Researcher: The target is the polymerase nucleotidyl transferase domain-containing protein, from Bacteria.
Target sequence: MKRIVLHNDTSHQLTKTTLINFLQSNKEYFKYKYGVIRIGLFGSFAKNKYTSTSDIDLIIMMENEKKNIHNYLAFKKELEHILKRKVDIGFEHTIKKSVKDEILKDIIYV
Starting antibody, heavy and light variable domains: VH: EVQLVESGGGLMRPGGSLKLSCAASGFTFSDYDMSWVRQTPEKRLEWVAYIQAILGLKYYADTEKGRFTISRDNAKNTLYLQLSSLKIEDTAMYYCVRGGEYSLFKLYWGQGTSVTVSS VL: DIKMTQSPSSMYASLGERVTFTCKASQDVYIAVSWFQQRPGKSPKTLIYRANFLDDGVPSRFSGSGSGQDYSLTISSLEYEDMGVYFCLQDLKFPYTFGGGTKLELK

Co-folded model of the target and the binder:
Amino acid sequence: MKRIVLHNDTSHQLTKTTLINFLQSNKEYFKYKYGVIRIGLFGSFAKNKYTSTSDIDLIIMMENEKKNIHNYLAFKKELEHILKRKVDIGFEHTIKKSVKDEILKDIIYV
Amino acid sequence: EVQLVESGGGLMRPGGSLKLSCAASGFTFSDYDMSWVRQTPEKRLEWVAYIQAILGLKYYADTEKGRFTISRDNAKNTLYLQLSSLKIEDTAMYYCVRGGEYSLFKLYWGQGTSVTVSS
Amino acid sequence: DIKMTQSPSSMYASLGERVTFTCKASQDVYIAVSWFQQRPGKSPKTLIYRANFLDDGVPSRFSGSGSGQDYSLTISSLEYEDMGVYFCLQDLKFPYTFGGGTKLELK
Repeated sequence: MKRIVLHNDTSHQLTKTTLINFLQSNKEYFKYKYGVIRIGLFGSFAKNKYTSTSDIDLIIMMENEKKNIHNYLAFKKELEHILKRKVDIGFEHTIKKSVKDEILKDIIYV
Repeated sequence: EVQLVESGGGLMRPGGSLKLSCAASGFTFSDYDMSWVRQTPEKRLEWVAYIQAILGLKYYADTEKGRFTISRDNAKNTLYLQLSSLKIEDTAMYYCVRGGEYSLFKLYWGQGTSVTVSS
Repeated sequence: DIKMTQSPSSMYASLGERVTFTCKASQDVYIAVSWFQQRPGKSPKTLIYRANFLDDGVPSRFSGSGSGQDYSLTISSLEYEDMGVYFCLQDLKFPYTFGGGTKLELK
């Protein structure tokens, strides 16, 4: 099998549960490869309101030594390739105060 | 169809210089990290140099110690490796290698170009 | 640098046999392992990435597994075209490093 967890979107394999399991099982890989040390899921997937076309919304923290545009884009592109979905990634420190409380209500840290 | 075609190899004496080229086609060259990997006569594979797509940062294996320079020309879809102060142990087949978009997620290998250094 | 050790350096097998290649990393590489096949006179070709993902166009008789420091590549039923040298690679941390390779020959 060419994929371990997910097929293309027409198979409808991506759920909140499979997404969380994937992120959890690859957490150390993301940390040591890209410097991603914390991953929070929010938005429609976290709320169980996603559709077959919903974007995946993440908030991350990166370790300082690896925090650069190359590692950010590499992480984002690998996720999009494997998950077959657009992935929107923000940093905790860049979240506007007015939106922060709503995001934190439903955030799921992996 | 993705293609990577290396050229510029040849027979050189120690201390010489040589510039290798890799012509890329079939993909958006500027989106991909690119590398040079060499295979010695003993068939060992060694990573030589790596250049990032976006930041243009360059990384070299310790054995090269400033003798080699990787560069890219995105307008020409071409990757380069400048070899200087050649040594006998630099004898190898040199491969152009494409990684994934901004990562080495999946590798695609070129055909190779041969460099022989002998006295 | 992370050292990748492949053993044995050569193996012999018959058509139809199950063949397993092994690769040991000097430290945990967190599934950042790829496998390559090099047929005689050809450049390397990617078989497996991220320890167990099959690259496009690779026959399903190939599979990868492993975690931590220990990884393997398996051919479920050897075919004539599978002759060549098999390499592992870690791409967790630069410099990215290859194993020494295992040559597969027919008995």
Every structure and every verdict on binding discussed here is computed, not measured in a laboratory. Numbering simply runs along each chain. The first candidate joins heavy-chain D33T, in CDR-H1, with light-chain I31T, in CDR-L1. How does it fare?

Modeller: It outperforms the start in silico and becomes the baseline. Heavy-chain Asp33 hydrogen-bonds to target His70, while Thr33 only grazes it, and heavy-chain Tyr50 loses its own bond to His70. On the light chain, Ile31 hardly meets Asn26, but Thr31 hydrogen-bonds to target Arg3. A likely reason is that threonine offers Arg3 a polar partner, which isoleucine cannot. The swaps arrive together, so neither earns the credit alone.

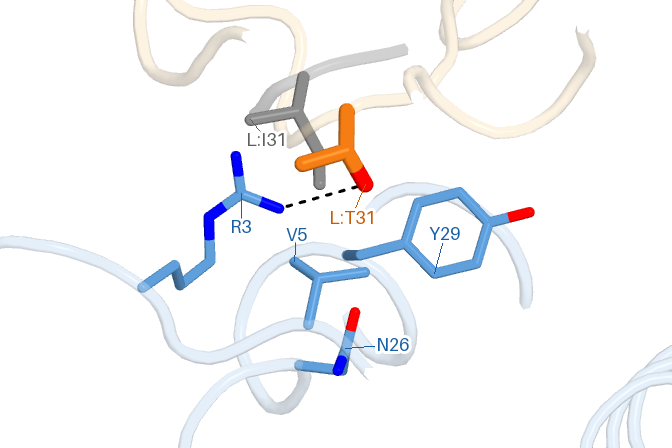
Light-chain I31T near target Arg3, Val5, Asn26 and Tyr29, with the old side chain gray, the new one orange and the target blue. Here and below, any dashes link polar atoms that lie close in one sampled model; only those that persist from model to model count as bonds in the text.

Researcher: Next, two light-chain swaps: Y30N in CDR-L1 and L92V in CDR-L3. What happens?

Modeller: Predicted affinity falls sharply, and the baseline stays. Tyr30 lies against target Glu28, Tyr29 and Tyr32, and its backbone hydrogen-bonds to Arg3. Leu92 rests on Tyr32. For the new pair the model gives no trustworthy placement, so there are no new contacts to read. Asparagine lacks tyrosine's aromatic ring, which may matter beside two target tyrosines, but the valine could share the blame.

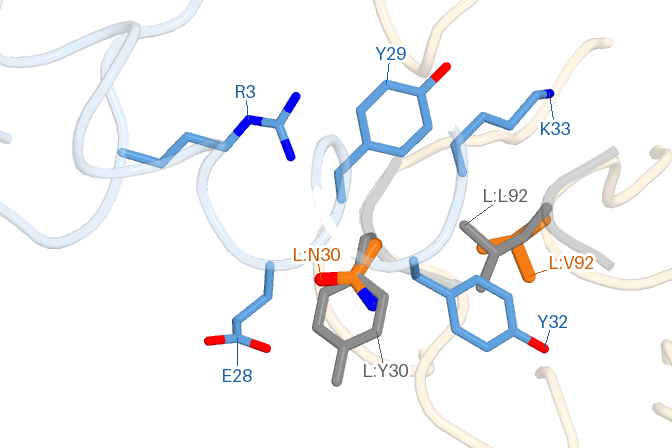
Light-chain Y30N/L92V near target Arg3, Glu28, Tyr29, Tyr32 and Lys33.

Researcher: Back to CDR-H1, with one heavy-chain swap, T33R. Does the longer, charged side chain change anything?

Modeller: Yes, the modelled interaction gets much weaker, so Thr33 is kept. The contacts don't say why: threonine and arginine alike make only marginal contact with target His70. As the sole change, the arginine is responsible for the predicted loss, but its mechanism stays open.

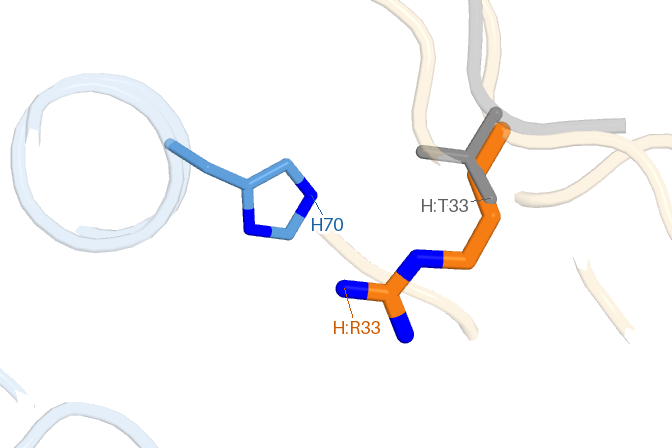
Heavy-chain T33R near target His70.

Researcher: What about heavy-chain F29I, in CDR-H1, together with light-chain T31I, which puts the original isoleucine back?

Modeller: This candidate underperforms by a wide margin in silico, and the baseline is unchanged. Heavy-chain residue 29 has no steady contact with the target in either form. Light-chain Thr31 gives up its hydrogen bond to Arg3, and Ile31 only brushes Asn26. Heavy-chain Leu55 also loses its contact with His70. Losing the polar partner for Arg3 probably contributes, though the swaps aren't separated.

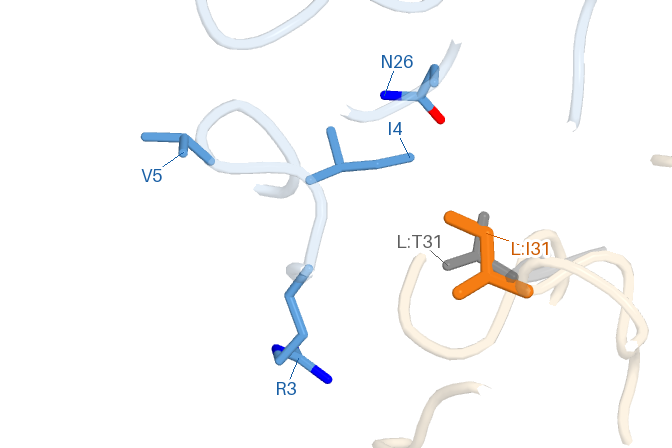
Light-chain T31I near target Arg3, Ile4, Val5 and Asn26.

Researcher: Now heavy-chain L55G, in CDR-H2, with light-chain L92I, in CDR-L3. Where does that land?

Modeller: The pair is predicted to boost binding, and both swaps carry forward into a new baseline. Heavy-chain Leu55 touches target Asn68, Ile69 and His70, and Gly55 has no steady contact at all. Light-chain Ile92, however, reaches Tyr29, Tyr32 and Lys33, where Leu92 meets only Tyr32. Heavy-chain Tyr102 also gains His70, and Ser103 gains Tyr34. The broader contact from Ile92 may outweigh what Leu55 gives up, but the pairing leaves that unproven.

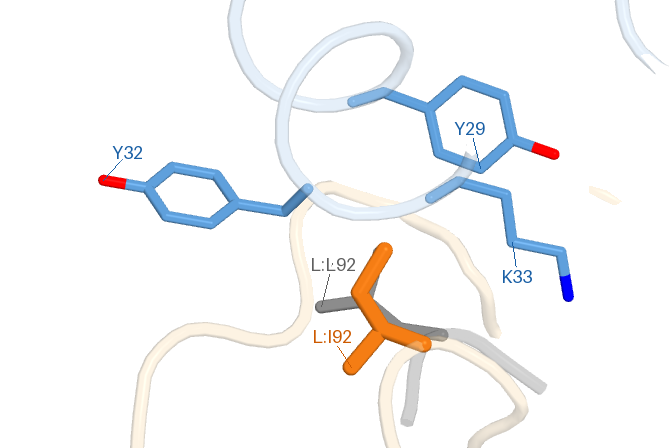
Light-chain L92I near target Tyr29, Tyr32 and Lys33.

Researcher: Heavy-chain F105L, in CDR-H3, comes alone. Can leucine stand in for phenylalanine?

Modeller: Predicted affinity holds about level, so the swap isn't adopted. Phe105 sits against target Glu78 and His81, and Leu105 keeps only Glu78. Heavy-chain Lys106 gains a hydrogen bond to His81, while Tyr102 loses His70 and Ser103 loses Tyr34. Leucine is still hydrophobic, which may be why so little changes overall.

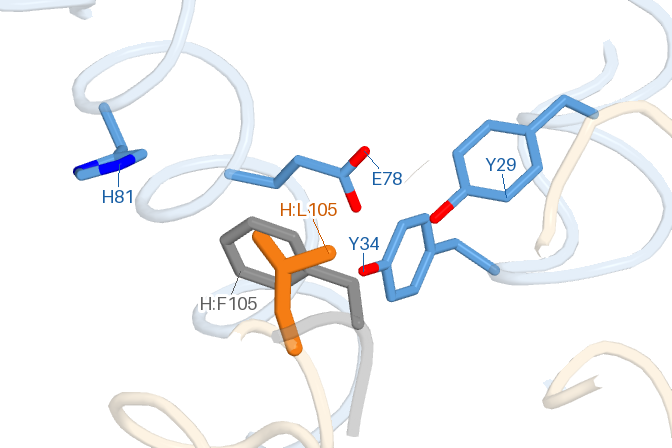
Heavy-chain F105L near target Tyr29, Tyr34, Glu78 and His81.

Researcher: Two neighbours in CDR-L3 change next: light-chain D91K/I92V. What is the verdict?

Modeller: The modelled interaction gets far weaker, and the baseline stands. Asp91 forms a salt bridge with target Lys33, and its backbone hydrogen-bonds to the same residue. Ile92 covers Tyr29, Tyr32 and Lys33. The model can't place the replacements reliably. Lysine at 91 would set positive charge against positive charge, a plausible cause, although the valine changes too.

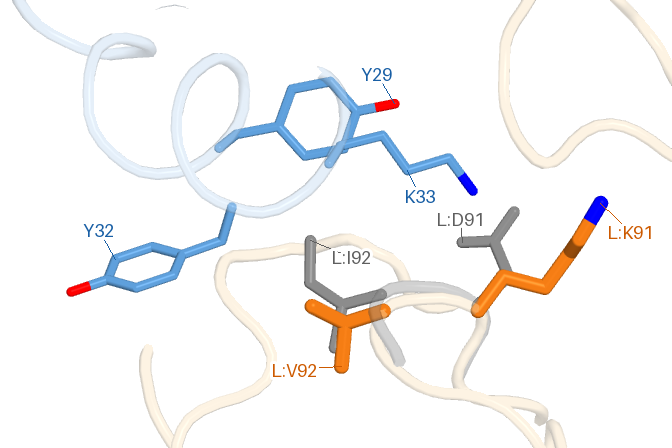
Light-chain D91K/I92V, laid onto the earlier design's pose, near target Tyr29, Tyr32 and Lys33.

Researcher: Then light-chain Y30D, in CDR-L1, with light-chain L54F, in CDR-L2?

Modeller: It is predicted to diminish binding severely, and neither swap is kept. Tyr30 again covers target Glu28, Tyr29 and Tyr32, whereas Leu54 has only slight contact with Asn8. No dependable pose emerges for the new pair. Aspartate has no aromatic ring and brings a negative charge towards Glu28, so it looks poorly suited to this spot. Phe54 can't be cleared, however.

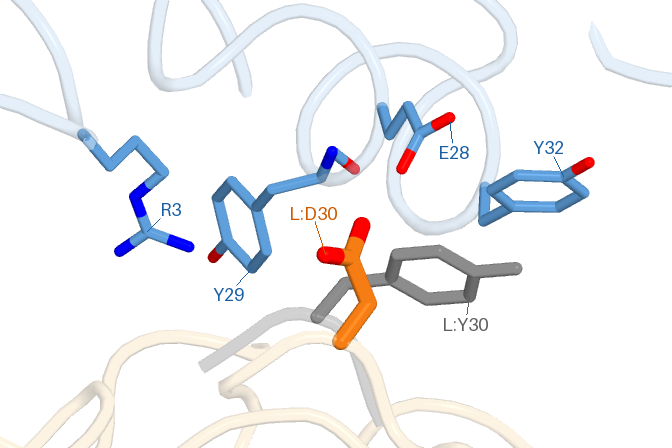
Light-chain Y30D, laid onto the earlier design's pose, near target Arg3, Glu28, Tyr29 and Tyr32.

Researcher: Light-chain T31I/I92L touches CDR-L1 and CDR-L3 at once. Does it help or hurt?

Modeller: It hurts badly in silico, and the baseline remains. Thr31 lies on target Arg3, but Ile31 only skims Asn26. Ile92 covers Tyr29, Tyr32 and Lys33, and Leu92 retains Tyr32 alone. Isoleucine and leucine are equally greasy, so the difference at 92 may be one of shape. How much each swap costs is unresolved.

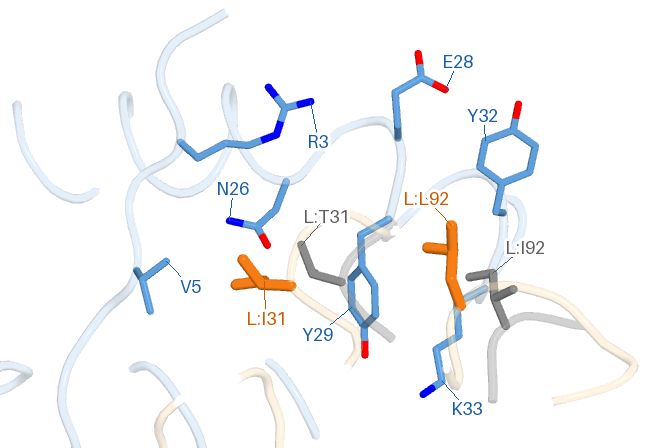
Light-chain T31I/I92L near target Arg3, Val5, Asn26, Glu28, Tyr29, Tyr32 and Lys33.

Researcher: Try arginine in both chains: heavy-chain K106R, in CDR-H3, and light-chain I92R, in CDR-L3.

Modeller: Predicted affinity drops steeply, and the baseline keeps its lysine and isoleucine. Heavy-chain Lys106 rests on target His81, and light-chain Ile92 on Tyr29, Tyr32 and Lys33. Neither arginine gets a believable position. At 92, a hydrophobic side chain gives way to a positive charge near Lys33, which probably repels it. K106R keeps the charge of the original, but its own effect isn't isolated.

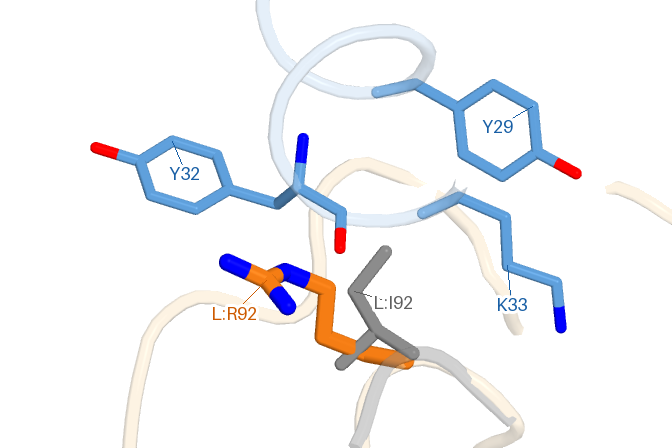
Light-chain I92R, laid onto the earlier design's pose, near target Tyr29, Tyr32 and Lys33.

Researcher: Heavy-chain E101N, in CDR-H3, and light-chain D91G, in CDR-L3, both remove a negative charge. What follows?

Modeller: The candidate underperforms heavily in silico and is dropped. Heavy-chain Glu101 lies along target Lys77, while light-chain Asp91 holds Lys33 through a salt bridge and a backbone hydrogen bond. The altered interface has no settled pose. Asparagine and glycine are both neutral, so losing the charge match to these lysines is a reasonable explanation, with the shares unknown.

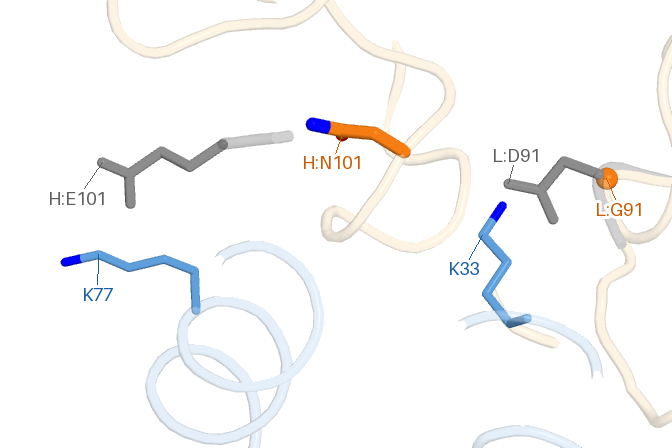
Heavy-chain E101N and light-chain D91G, laid onto the earlier design's pose, near target Lys33 and Lys77.

Researcher: Heavy-chain K106R returns, now beside light-chain R50Y, in CDR-L2. Any different?

Modeller: No baseline change here: the modelled interaction is much weaker. Light-chain Arg50 forms a salt bridge with target Glu78, hydrogen-bonds to Asn26 and lies on Tyr29, despite sitting near the like-charged Arg3. Heavy-chain Lys106 rests on His81. Neither replacement is placed with confidence. Tyrosine can't supply the positive charge that Glu78 pairs with, a probable cost, but this pairing can't separate it from K106R.

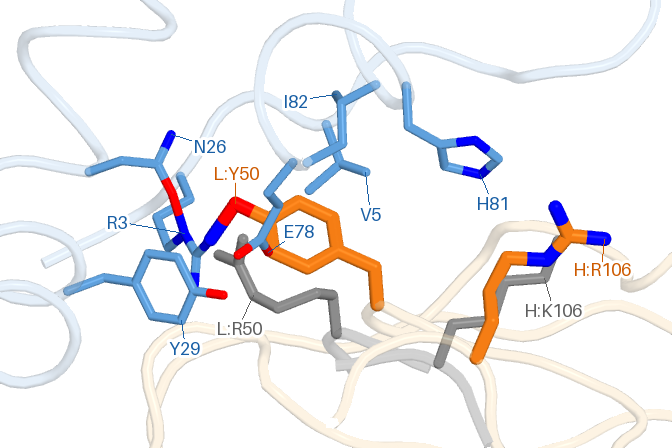
Light-chain R50Y and heavy-chain K106R near target Arg3, Val5, Asn26, Tyr29, Glu78, His81 and Ile82.

Researcher: Heavy-chain G100V, in CDR-H3, is a single swap. What does adding a side chain do?

Modeller: It outperforms the baseline in silico and replaces it. Gly100 has no steady contact with the target, whereas Val100 lies on His81. There is a price: heavy-chain Tyr102 loses His70, and Ser103 no longer rests on Tyr34. The new hydrophobic contact seems to be worth more than those losses.

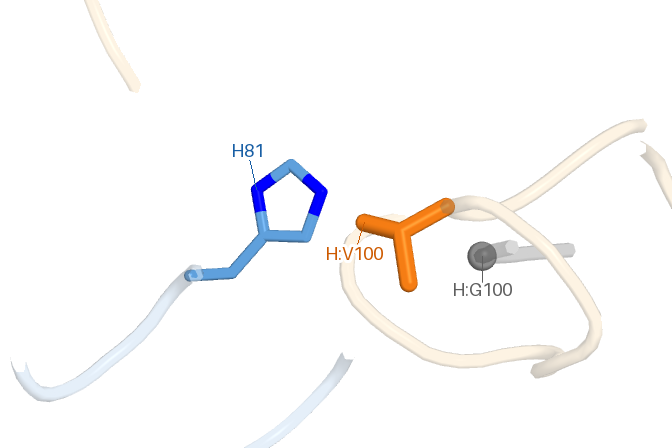
Heavy-chain G100V near target His81.

Researcher: With Val100 in place, heavy-chain Y102D/F105R makes CDR-H3 more polar. How does it score against the new baseline?

Modeller: Far lower in predicted affinity, so both aromatics stay. Tyr102 covers target Leu73, Ala74 and Lys77. Asp102 keeps Ala74 and Lys77, and adds a backbone hydrogen bond to Tyr34 and a side-chain one to the backbone of Glu78. Phe105 leaves Glu78, and Arg105 bonds to His81 instead. Heavy-chain Gln52 and Glu101 gain hydrogen bonds to His70, but Val100 loses His81 and Ser103 loses Tyr34 and Ala74. The extra polar contacts apparently don't repay the lost hydrophobic cover.

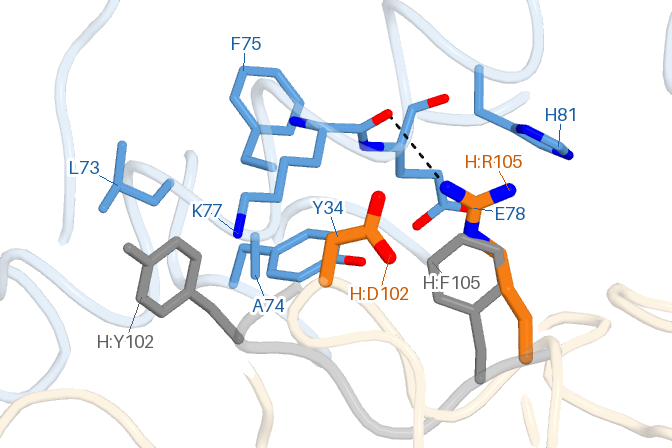
Heavy-chain Y102D/F105R, with the old binder laid onto the new pose, near target Tyr34, Leu73, Ala74, Phe75, Lys77, Glu78 and His81.

Researcher: Light-chain R50Y now comes by itself. What does it show?

Modeller: On its own it is predicted to diminish binding greatly, and Arg50 remains. The arginine's salt bridge with target Glu78, hydrogen bond to Asn26 and contact with Tyr29 have no reliable counterpart in the tyrosine model. The missing positive charge is the likeliest reason. The swap is damaging without K106R, which still leaves K106R itself unjudged.

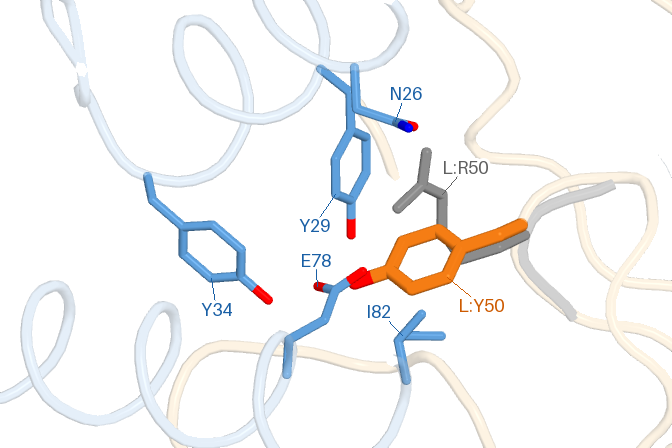
Light-chain R50Y, laid onto the earlier design's pose, near target Asn26, Tyr29, Tyr34, Glu78 and Ile82.

Researcher: Light-chain T31I/I92L is repeated, this time on the baseline carrying heavy-chain Val100. Does the background matter?

Modeller: The pair still underperforms in silico, though less drastically than before, and the baseline holds. Here Thr31 barely meets target Asn26, and Ile31 actually rests on Arg3. Leu92 again keeps Tyr32 but loses Tyr29 and Lys33. Light-chain Phe53 gains Leu6, and Asp28 moves out of its uneasy closeness to Glu28. The narrower contact at 92 is the more likely culprit, still as an inference.

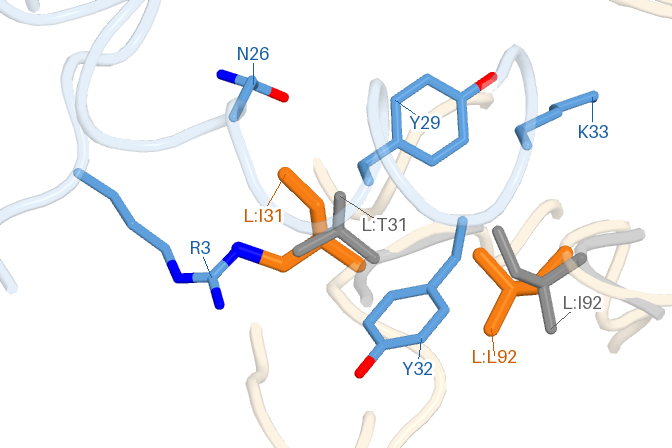
Light-chain T31I/I92L near target Arg3, Asn26, Tyr29, Tyr32 and Lys33.

Researcher: Heavy-chain Q52S, in CDR-H2, stands alone. Is the shorter side chain enough?

Modeller: Not by the predictions: modelled binding gets weaker, and Gln52 stays. Glutamine rests on target His70, which serine scarcely reaches, presumably because it is smaller. Heavy-chain Glu101 gains a salt bridge with Lys77, yet that doesn't rescue the candidate.

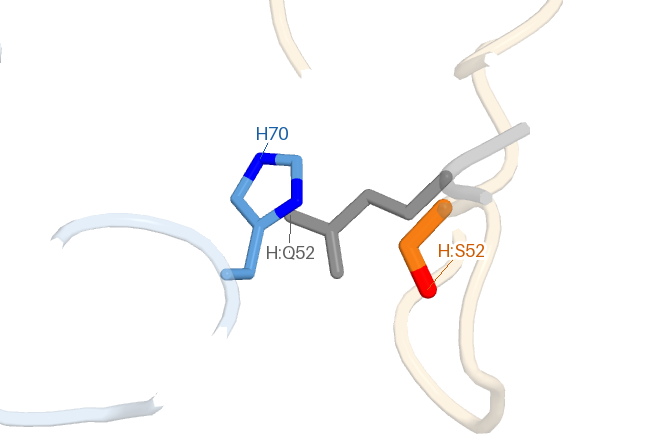
Heavy-chain Q52S near target His70.

Researcher: So which design finishes on top, and what separates it from the start?

Modeller: The baseline set by G100V does, and it is predicted to bind far better than the start. It carries heavy-chain D33T/L55G/G100V and light-chain I31T/L92I.
Final design, heavy and light variable domains: VH: EVQLVESGGGLMRPGGSLKLSCAASGFTFSDYTMSWVRQTPEKRLEWVAYIQAIGGLKYYADTEKGRFTISRDNAKNTLYLQLSSLKIEDTAMYYCVRGVEYSLFKLYWGQGTSVTVSS VL: DIKMTQSPSSMYASLGERVTFTCKASQDVYTAVSWFQQRPGKSPKTLIYRANFLDDGVPSRFSGSGSGQDYSLTISSLEYEDMGVYFCLQDIKFPYTFGGGTKLELK

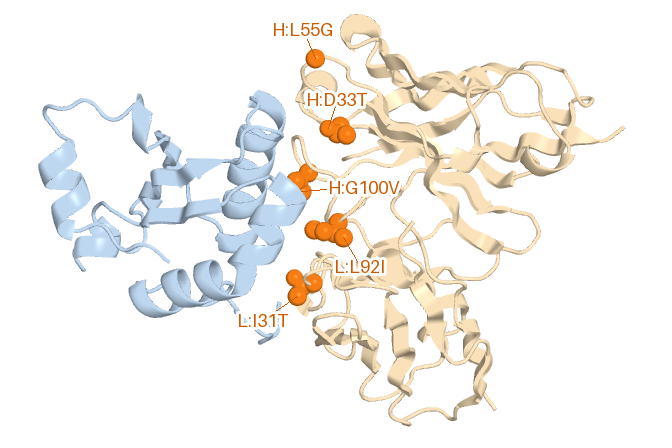
The whole final complex, target pale blue and binder pale orange, with the side chains that differ from the start as orange spheres.

Researcher: What, then, does this target want from a binder?

Modeller: The predictions favor matched charge around a hydrophobic, partly aromatic core. On the light chain, position 50 wants arginine for target Glu78 and Asn26, the best-isolated lesson here. Position 91 favors aspartate for Lys33; lysine and glycine both go with large losses, though always beside another swap. Position 30 favors tyrosine against Glu28, Tyr29 and Tyr32, with the same caveat for asparagine and aspartate. Position 92 favors isoleucine over leucine, valine or arginine, again never tested alone. Threonine at 31 appears only in the better designs, but its contacts shift, so its role is less certain.

On the heavy chain, position 100 gains from valine on His81, and position 52 needs glutamine's reach to His70. Position 102 favors tyrosine over Leu73, Ala74 and Lys77, and position 105 a hydrophobic residue, since leucine roughly matches phenylalanine; the case against aspartate and arginine there rests on one joint candidate. Glu101 suits Lys77, with its loss seen only alongside D91G. Position 55 appears to tolerate glycine.

What to avoid is positive charge near Lys33, loss of the charge partners for Glu78 and Lys33, and arginine at heavy-chain 33, where the predicted penalty is clear but its cause is not.